The surface that this nanobody covered on its target, a prolamin-like domain-containing protein from Citrus, was mostly helical, with some contribution from loops. It combined aromatic and aliphatic side chains with lysines, acidic residues and small polar groups. Every structure and binding outcome described here was predicted by computer, and none was measured in an experiment.

Target sequence: MLNPMNSHFRRRQLTSIFYKKCTKKMTSDCSENIFVYMFDDVEVNRTCCLELVQMGEACHFALVENVFSSPVYKANANSGLLRSRNLWNQCAILADEYD

Starting nanobody: QVQLVESGGGLVQTGGSLRLSCAASGRTLSTFSVGWFRQAPGKEREFVSSISGISSTTFYANSVKGRFTISRDNAKNTVYLQMNSLKAEDTAVYYCAAANPFIIGLTDAEDVDYWGQGTQVTVSS

In silico complex, binder last:
């Protein structure tokens, strides 16, 4: 849990820092694969599932919420959020089997 | 891997026009956020314009709004920057930049995944 700051400005900067850290935890190829899955019937490959799980659930849903809260993509939020949750569950199961 | 190659730079008089191209090879960037940054001598790279992938939503720095137009041709895997009404302050090296699609409005150089080599634009009075 982030230590609460004394102002809205500090909280927004910490959120921006967290988001930027999340964008660096996956390769660009897997970021694209996962992003397109939220909009289309594409397969997310095993390597990208493992990258997703290694990045972690907190980062995954932070990135997804940023996308679907934006004016650019908010129209797709219902379908996209559901697909994103399903993807996490599928990839988490795959990662457990791998060990 | 991914290479971004800019072209279209050169010397132009104030009020003139140039069209920059950024051609990508190694992968299709149709879903990526792609844009342009510029760097004048002694200054940091600054955001100029970007276009989001799936939605093709455009973003512009205030200093170029109304003069520059960004566009994308996915069939050619190329992004263009049409620069009209050029001013001396537009003189800079222009860099093509691409970021994964989770970066919706590419405006921060720290979010860039791939950089081009740059093309010089010089606006003389």
């Amino acid at each position: 849990m982030l230590n609460p700051m004394n102002s809205h400005f500090r909280r927004r900067q910490l959120t921006s820092i967290f988001y930027k850290k999340c964008t660096k935890k996956m390769t660009s190829d897997c970021s694209e694969n996962i992003f397109v899955y939220m909009f289309d019937d594409v397969e997310v490959n095993r390597t990208c599932c493992l990258e997703l799980v290694q990045m972690g659930e907190a980062c995954h849903f932070a990135l997804v919420e940023n996308v679907f809260s934006s004016p650019v993509y908010k129209a797709n939020a219902n379908s996209g959020l559901l697909r994103s949750r399903n993807l996490w569950n599928q990839c988490a199961i795959l990662a457990d089997e791998y060990d | 891997q991914v290479q971004l190659v800019e072209s279209g730079g050169g010397l132009v008089q104030t009020g003139g026009s140039l069209r920059l191209s950024c051609a990508a090879s190694g992968r299709t960037l149709s879903t990526f956020s792609v844009g342009w940054f510029r760097q004048a001598p002694g200054k940091e790279r600054e955001f100029v314009s970007s276009i989001s992938g799936i939605s093709s939503t455009t973003f512009y720095a205030n200093s170029v709004k109304g003069r520059f137009t960004i566009s994308r041709d996915n069939a050619k895997n190329t992004v263009y920057l049409q620069m009209n009404s050029l001013k001396a302050e537009d003189t800079a090296v222009y860099y093509c930049a691409a970021a994964n699609p989770f970066i919706i409005g590419l405006t921060d150089a720290e979010d860039v995944d791939y950089w081009g080599q740059g093309t010089q634009v010089t606006v003389s009075s």

Residues are numbered sequentially along each chain, without an antibody numbering scheme. At the start, the binder's CDR1 loop lay against target S28, D29, E32 and V36, while CDR2 met target F35, F39, V72 and Y73. CDR3 spanned the target from Y19 and K20 across F35 to V67 and Y73. Each trial applied mutations to the parent, meaning the best design up to that point.

## Trial 1: S52->V, S55->I, D111->R

Together, S52->V, S55->I and D111->R matched the parent in silico. Binder I55 added target V72 to the contact that serine had made with Y73, while position 52 still only grazed both. Binder R111 brushed target S16 and K20, where the aspartate had brushed K20. The extra hydrophobic contact brought no evident gain in this combination, and the parent stayed.

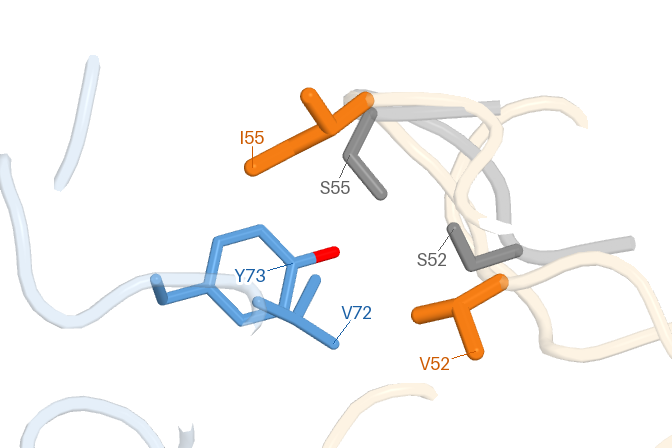
S55->I and S52->V beside target V72 and Y73, with old side chains in gray, new ones in orange and target residues in blue. The close-ups each come from a single predicted structure, whose polar contacts are dashed; the text follows the consensus of the predictions, so the two can differ.

## Trial 2: S52->K, F102->N

The variant carrying S52->K and F102->N underperformed the parent by a wide margin in silico and was dropped. Binder F102 had nestled among target S31, F35, M38, L63 and V67, with a backbone hydrogen bond to Y19, whereas binder S52 had hardly reached the target. The variant could not be placed reliably. A small polar amide probably suited that greasy patch poorly, although the new lysine may also have contributed.

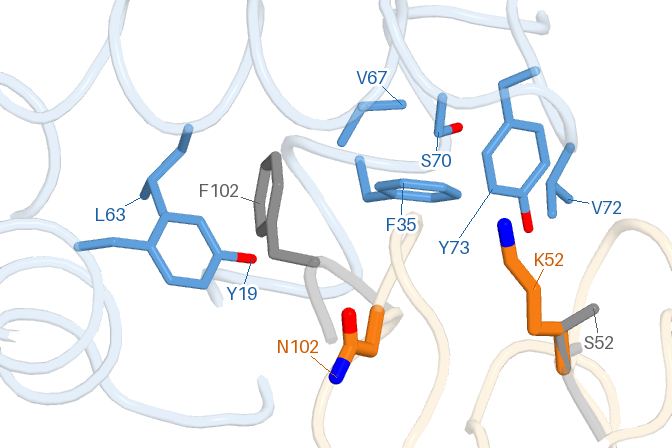
F102->N and S52->K overlaid on the parent's pose, near target Y19, F35, L63, V67 and Y73.

## Trial 3: I54->R

I54->R outperformed the parent in silico and was carried forward. The binder's isoleucine had rested on target F35 and F39. Arginine kept both contacts, reached target Y73 and formed a salt bridge with D40. Its long stem and charged tip plausibly suited a spot where aromatic rings bordered an acid, although the mutation changed polarity, reach and charge at once.

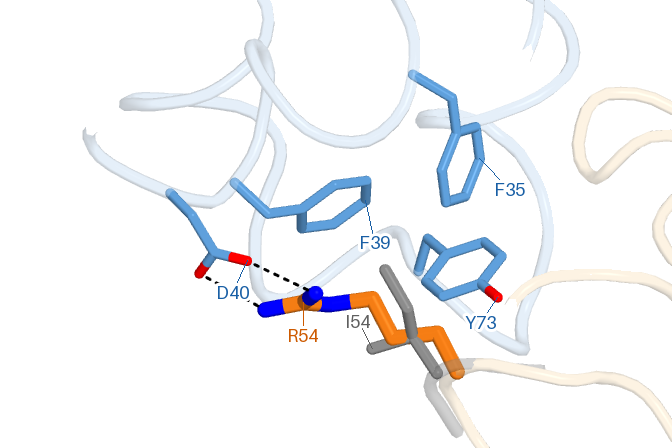
I54->R with target F35, F39, D40 and Y73.

## Trial 4: T28->S

T28->S made no real difference in silico and was not kept. Threonine and serine at binder position 28 both merely skimmed target E32, so the missing methyl group apparently had little to do at the interface.

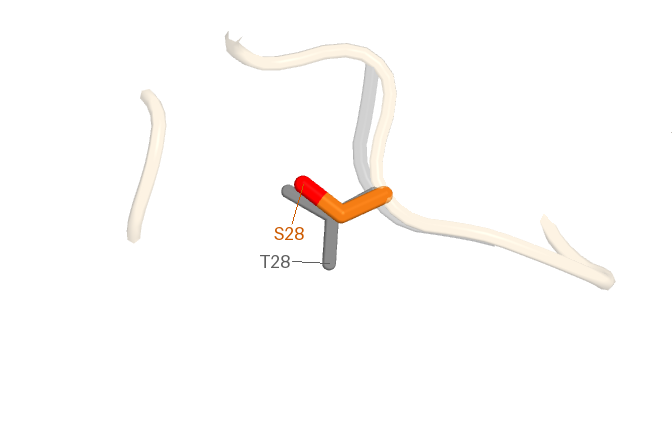
T28->S on the binder, with no target residue near enough to draw.

## Trial 5: R54->N

With R54->N, the design ran level with the parent in silico. Asparagine gave up the packing against target F35 and F39 and the salt bridge to D40, retaining only a faint touch on Y73. The contacts did not explain why this cost so little. Perhaps replacing isoleucine with a polar residue had mattered more than the salt bridge itself. The parent kept R54.

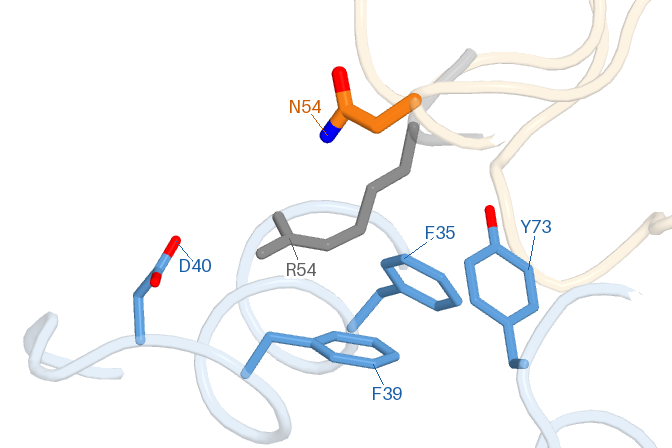
R54->N with target F35, F39, D40 and Y73.

## Trial 6: R27->N

R27->N underperformed the parent in silico, so arginine remained. Binder R27 had formed salt bridges with target D29 and E32, and asparagine replaced them with hydrogen bonds. Because the partners stayed the same, the result suggested that this acidic pair preferred a positive charge to a neutral donor.

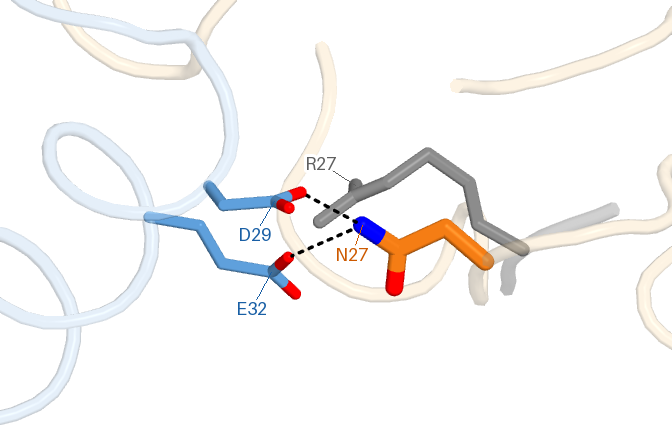
R27->N facing target D29 and E32.

## Trial 7: F102->E, E110->Y

Combining F102->E with E110->Y produced a design that severely underperformed in silico and was discarded. In the parent, F102 had occupied the target's hydrophobic patch and E110 had made a backbone hydrogen bond to target K24. No dependable pose emerged for the variant. The cost of burying a carboxylate among nonpolar residues was a likely cause, though the tyrosine's effect could not be separated out.

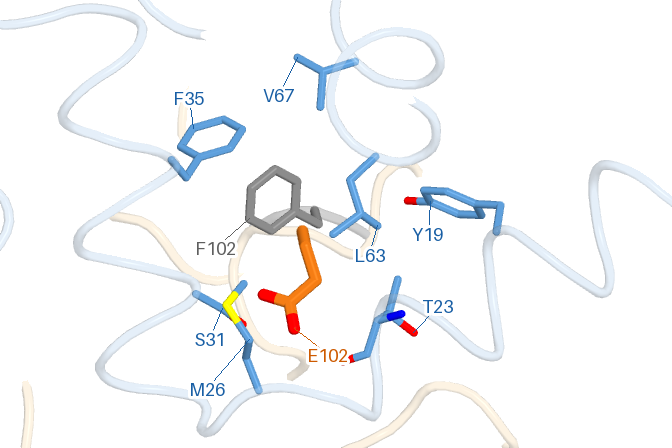
F102->E overlaid on the parent's pose, among target Y19, M26, F35, L63 and V67.

## Trial 8: F32->L, I103->F

The pair F32->L and I103->F underperformed the parent in silico, and neither was kept. Binder F32 had leaned on target S28 and E32, but leucine found no lasting contact. Binder F103 met target Y19 and T23, just as isoleucine had. Elsewhere, new hydrogen bonds to target S28 and Y73 appeared, while binder R54 lost its contact with Y73. Losing the ring at binder position 32 may have hurt, but so may the added bulk at 103.

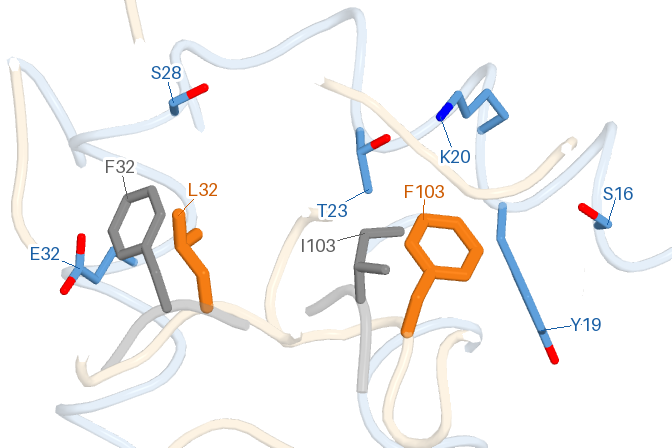
I103->F and F32->L with target Y19, T23, S28 and E32.

## Trial 9: T31->K, P101->L, F102->D

In silico, T31->K, P101->L and F102->D together underperformed the parent heavily and were set aside. Binder T31 had hydrogen-bonded to target E32, and binder P101 had sat against target E32 and F35, next to F102. The variant's placement was too uncertain to read new contacts. An acid at binder position 102 was again a reasonable suspect, with the other mutations possibly adding to the damage.

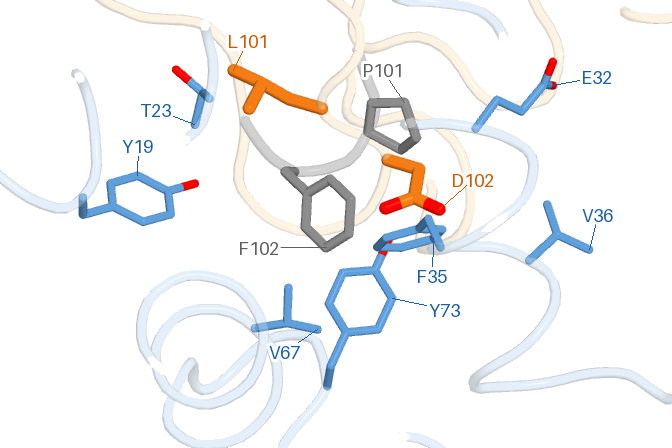
F102->D and P101->L overlaid on the parent's pose, near target Y19, E32, F35 and V67.

## Trial 10: D111->N

D111->N tied with the parent in silico and was not adopted. In this parent, D111 lay against target K20 and formed a salt bridge with it. Asparagine hydrogen-bonded to target S16 instead, while binder V112 gained a backbone hydrogen bond to K20. The new bonds may have offset the loss, or the salt bridge may have been worth little.

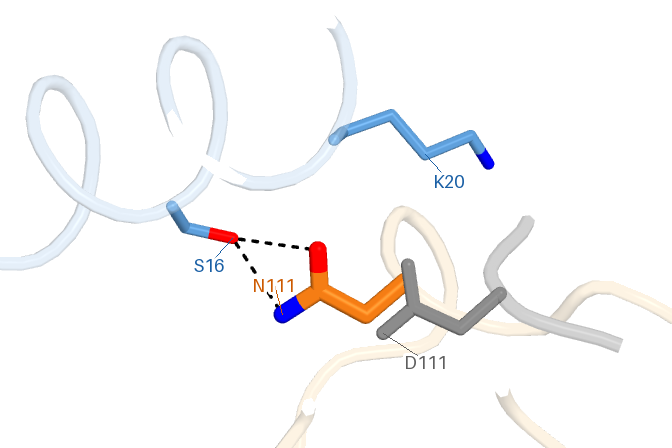
D111->N near target S16 and K20.

## Trial 11: S55->Q, I103->V

Introducing S55->Q and I103->V left performance in silico about the same, and the parent stood. The longer glutamine touched target V72 as well as Y73, while the shorter valine kept target T23 but lost Y19. Either both binder positions tolerated a change in size, or a gain at one balanced a loss at the other.

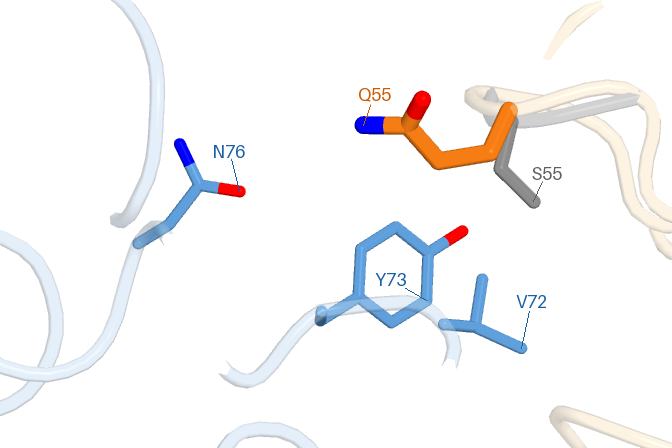
S55->Q beside target V72, Y73 and N76.

## Trial 12: F102->L

F102->L performed on a par with the parent in silico. Leucine preserved the backbone hydrogen bond to target Y19 and the packing against S31 and F35, though it no longer reached M38, L63 or V67. Set beside the polar replacements, this suggested that hydrophobic character mattered more at binder position 102 than an aromatic ring. Phenylalanine stayed in the parent.

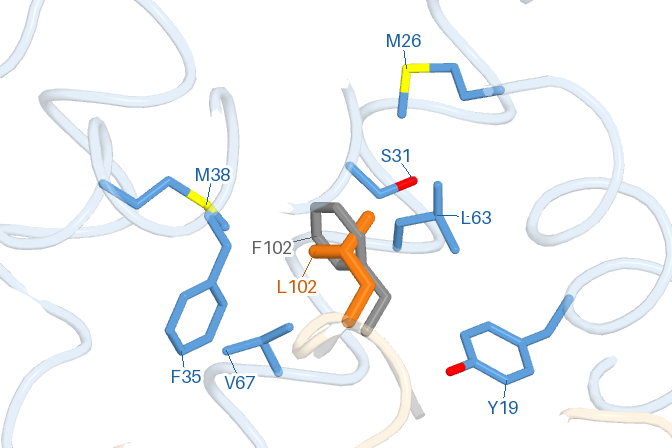
F102->L among target Y19, S31, F35, M38, L63 and V67.

## Trial 13: P101->A, F102->N

A design with P101->A and F102->N greatly underperformed the parent in silico and went no further. Both original side chains had pressed against target F35, and without them the binder had no trustworthy pose. This fitted a need for a nonpolar residue at binder position 102, although removing proline could also have loosened the loop.

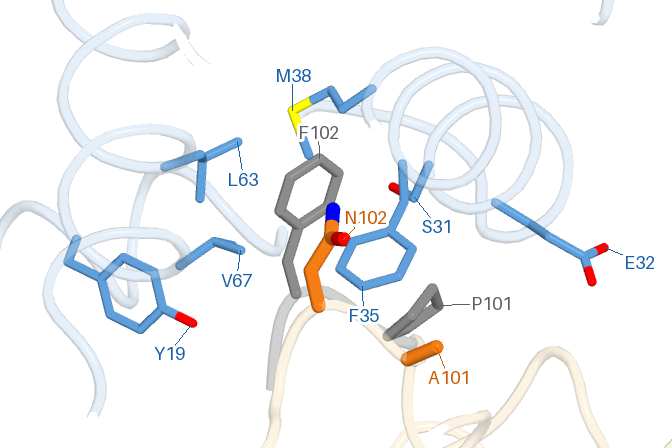
F102->N and P101->A overlaid on the parent's pose, near target E32, F35, M38, L63 and V67.

## Trial 14: R27->K

R27->K held even with the parent in silico and did not replace it. Lysine reproduced arginine's salt bridges to target D29 and E32. Given the setback with neutral asparagine, a positive charge on a long side chain seemed to be the useful feature here.

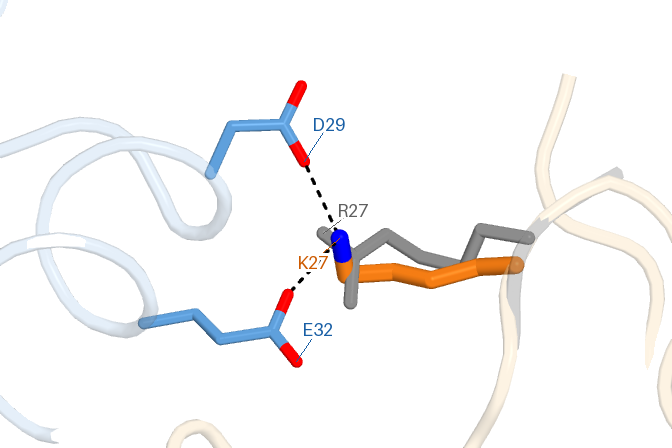
R27->K facing target D29 and E32.

## Trial 15: T31->S, S52->T

T31->S and S52->T jointly outperformed the parent in silico, and both were carried forward. Serine at binder position 31 kept threonine's hydrogen bond and packing with target E32. Binder T52 lightly touched target Y73, where serine had made no stable contact in this parent, and binder Y114 regained contact with target S28. These small shifts did not clearly explain the gain or single out either mutation.

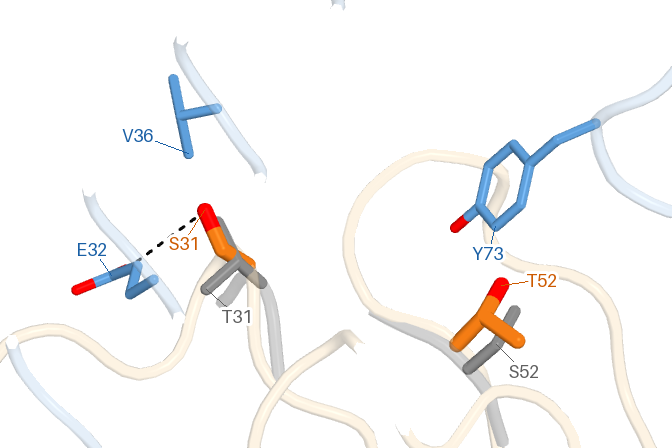
T31->S and S52->T with target E32, V36 and Y73.

## Trial 16: P101->F, I104->F, D111->T

The combination of P101->F, I104->F and D111->T underperformed by a large margin in silico and was rejected. The binder adopted a different pose. Its residue 101 moved from target E32 and F35 to T23, S31 and L63, and its residue 104 from target V67, V72 and Y73 to Y19, L63 and N66. Binder T111 lost the salt bridge to target K20. The bulky new rings may not have fitted the original arrangement, though no mutation was tested alone.

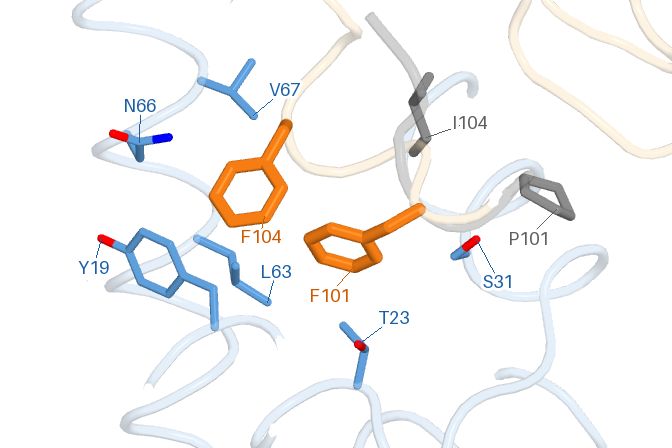
I104->F and P101->F, with the parent overlaid on the new pose, near target Y19, T23, S31, L63 and N66.

## Trial 17: N100->S, G105->E, V112->A

With N100->S, G105->E and V112->A, the design outperformed the parent in silico, and all were kept. Binder residue 100 shifted from target S31 to T23. Binder A112 made a backbone hydrogen bond to target K24 that valine had lacked, while position 105 still had no stable contact. Nearby, binder F102 and D111 gained backbone hydrogen bonds to target N66 and K24, respectively, as some other CDR3 contacts fell away. Smaller side chains may have let the loop settle differently, but the credit belonged to the set.

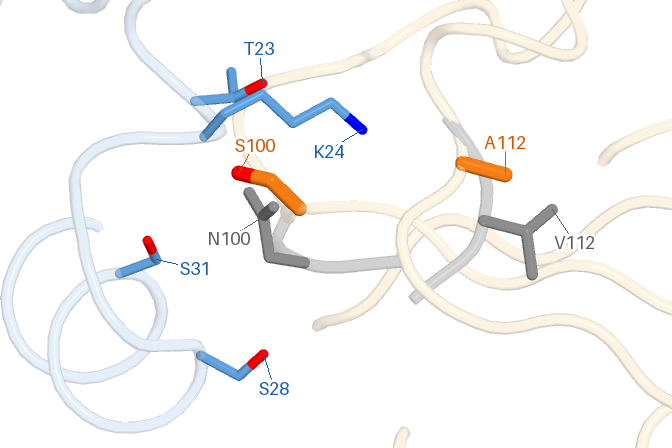
N100->S and V112->A with target T23, K24, S28 and S31.

## The best design

The design from trial 17 was the best overall and far outperformed the start in silico, with a confidently predicted interface. It carried T31->S, S52->T, I54->R, N100->S, G105->E and V112->A.

Final sequence: QVQLVESGGGLVQTGGSLRLSCAASGRTLSSFSVGWFRQAPGKEREFVSSITGRSSTTFYANSVKGRFTISRDNAKNTVYLQMNSLKAEDTAVYYCAAASPFIIELTDAEDADYWGQGTQVTVSS

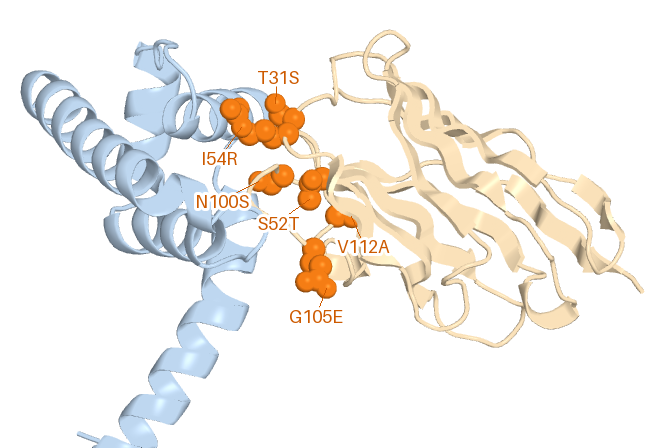
The whole final complex, with the target in pale blue, the binder in pale orange and side chains that differ from the start as orange spheres.

## What the predictions favored

Above all, the predictions favored a hydrophobic side chain at binder position 102, facing the patch around target F35, M38, L63 and V67. Phenylalanine and leucine both served, while every variant with asparagine, aspartate or glutamate there fared far worse, always alongside other mutations. On either side, the best design kept binder P101 against target F35 and binder I104 against target V72 and Y73.

At the target's acidic pair, D29 and E32, the predictions favored arginine or lysine at binder position 27. The best design supported this with a small hydroxyl residue at binder position 31 and phenylalanine at 32. Binder position 54 did better with arginine than isoleucine, though asparagine did about as well as arginine. Target K20 and K24 were met by CDR3 acids and backbone hydrogen bonds, yet the charge at binder position 111 was dispensable, and binder positions 28 and 55 also appeared tolerant.

The changes to avoid, by these predictions, were a polar or acidic residue at binder position 102, loss of the positive charge at 27, F32->L paired with I103->F, and the combination that put bulky rings at both 101 and 104.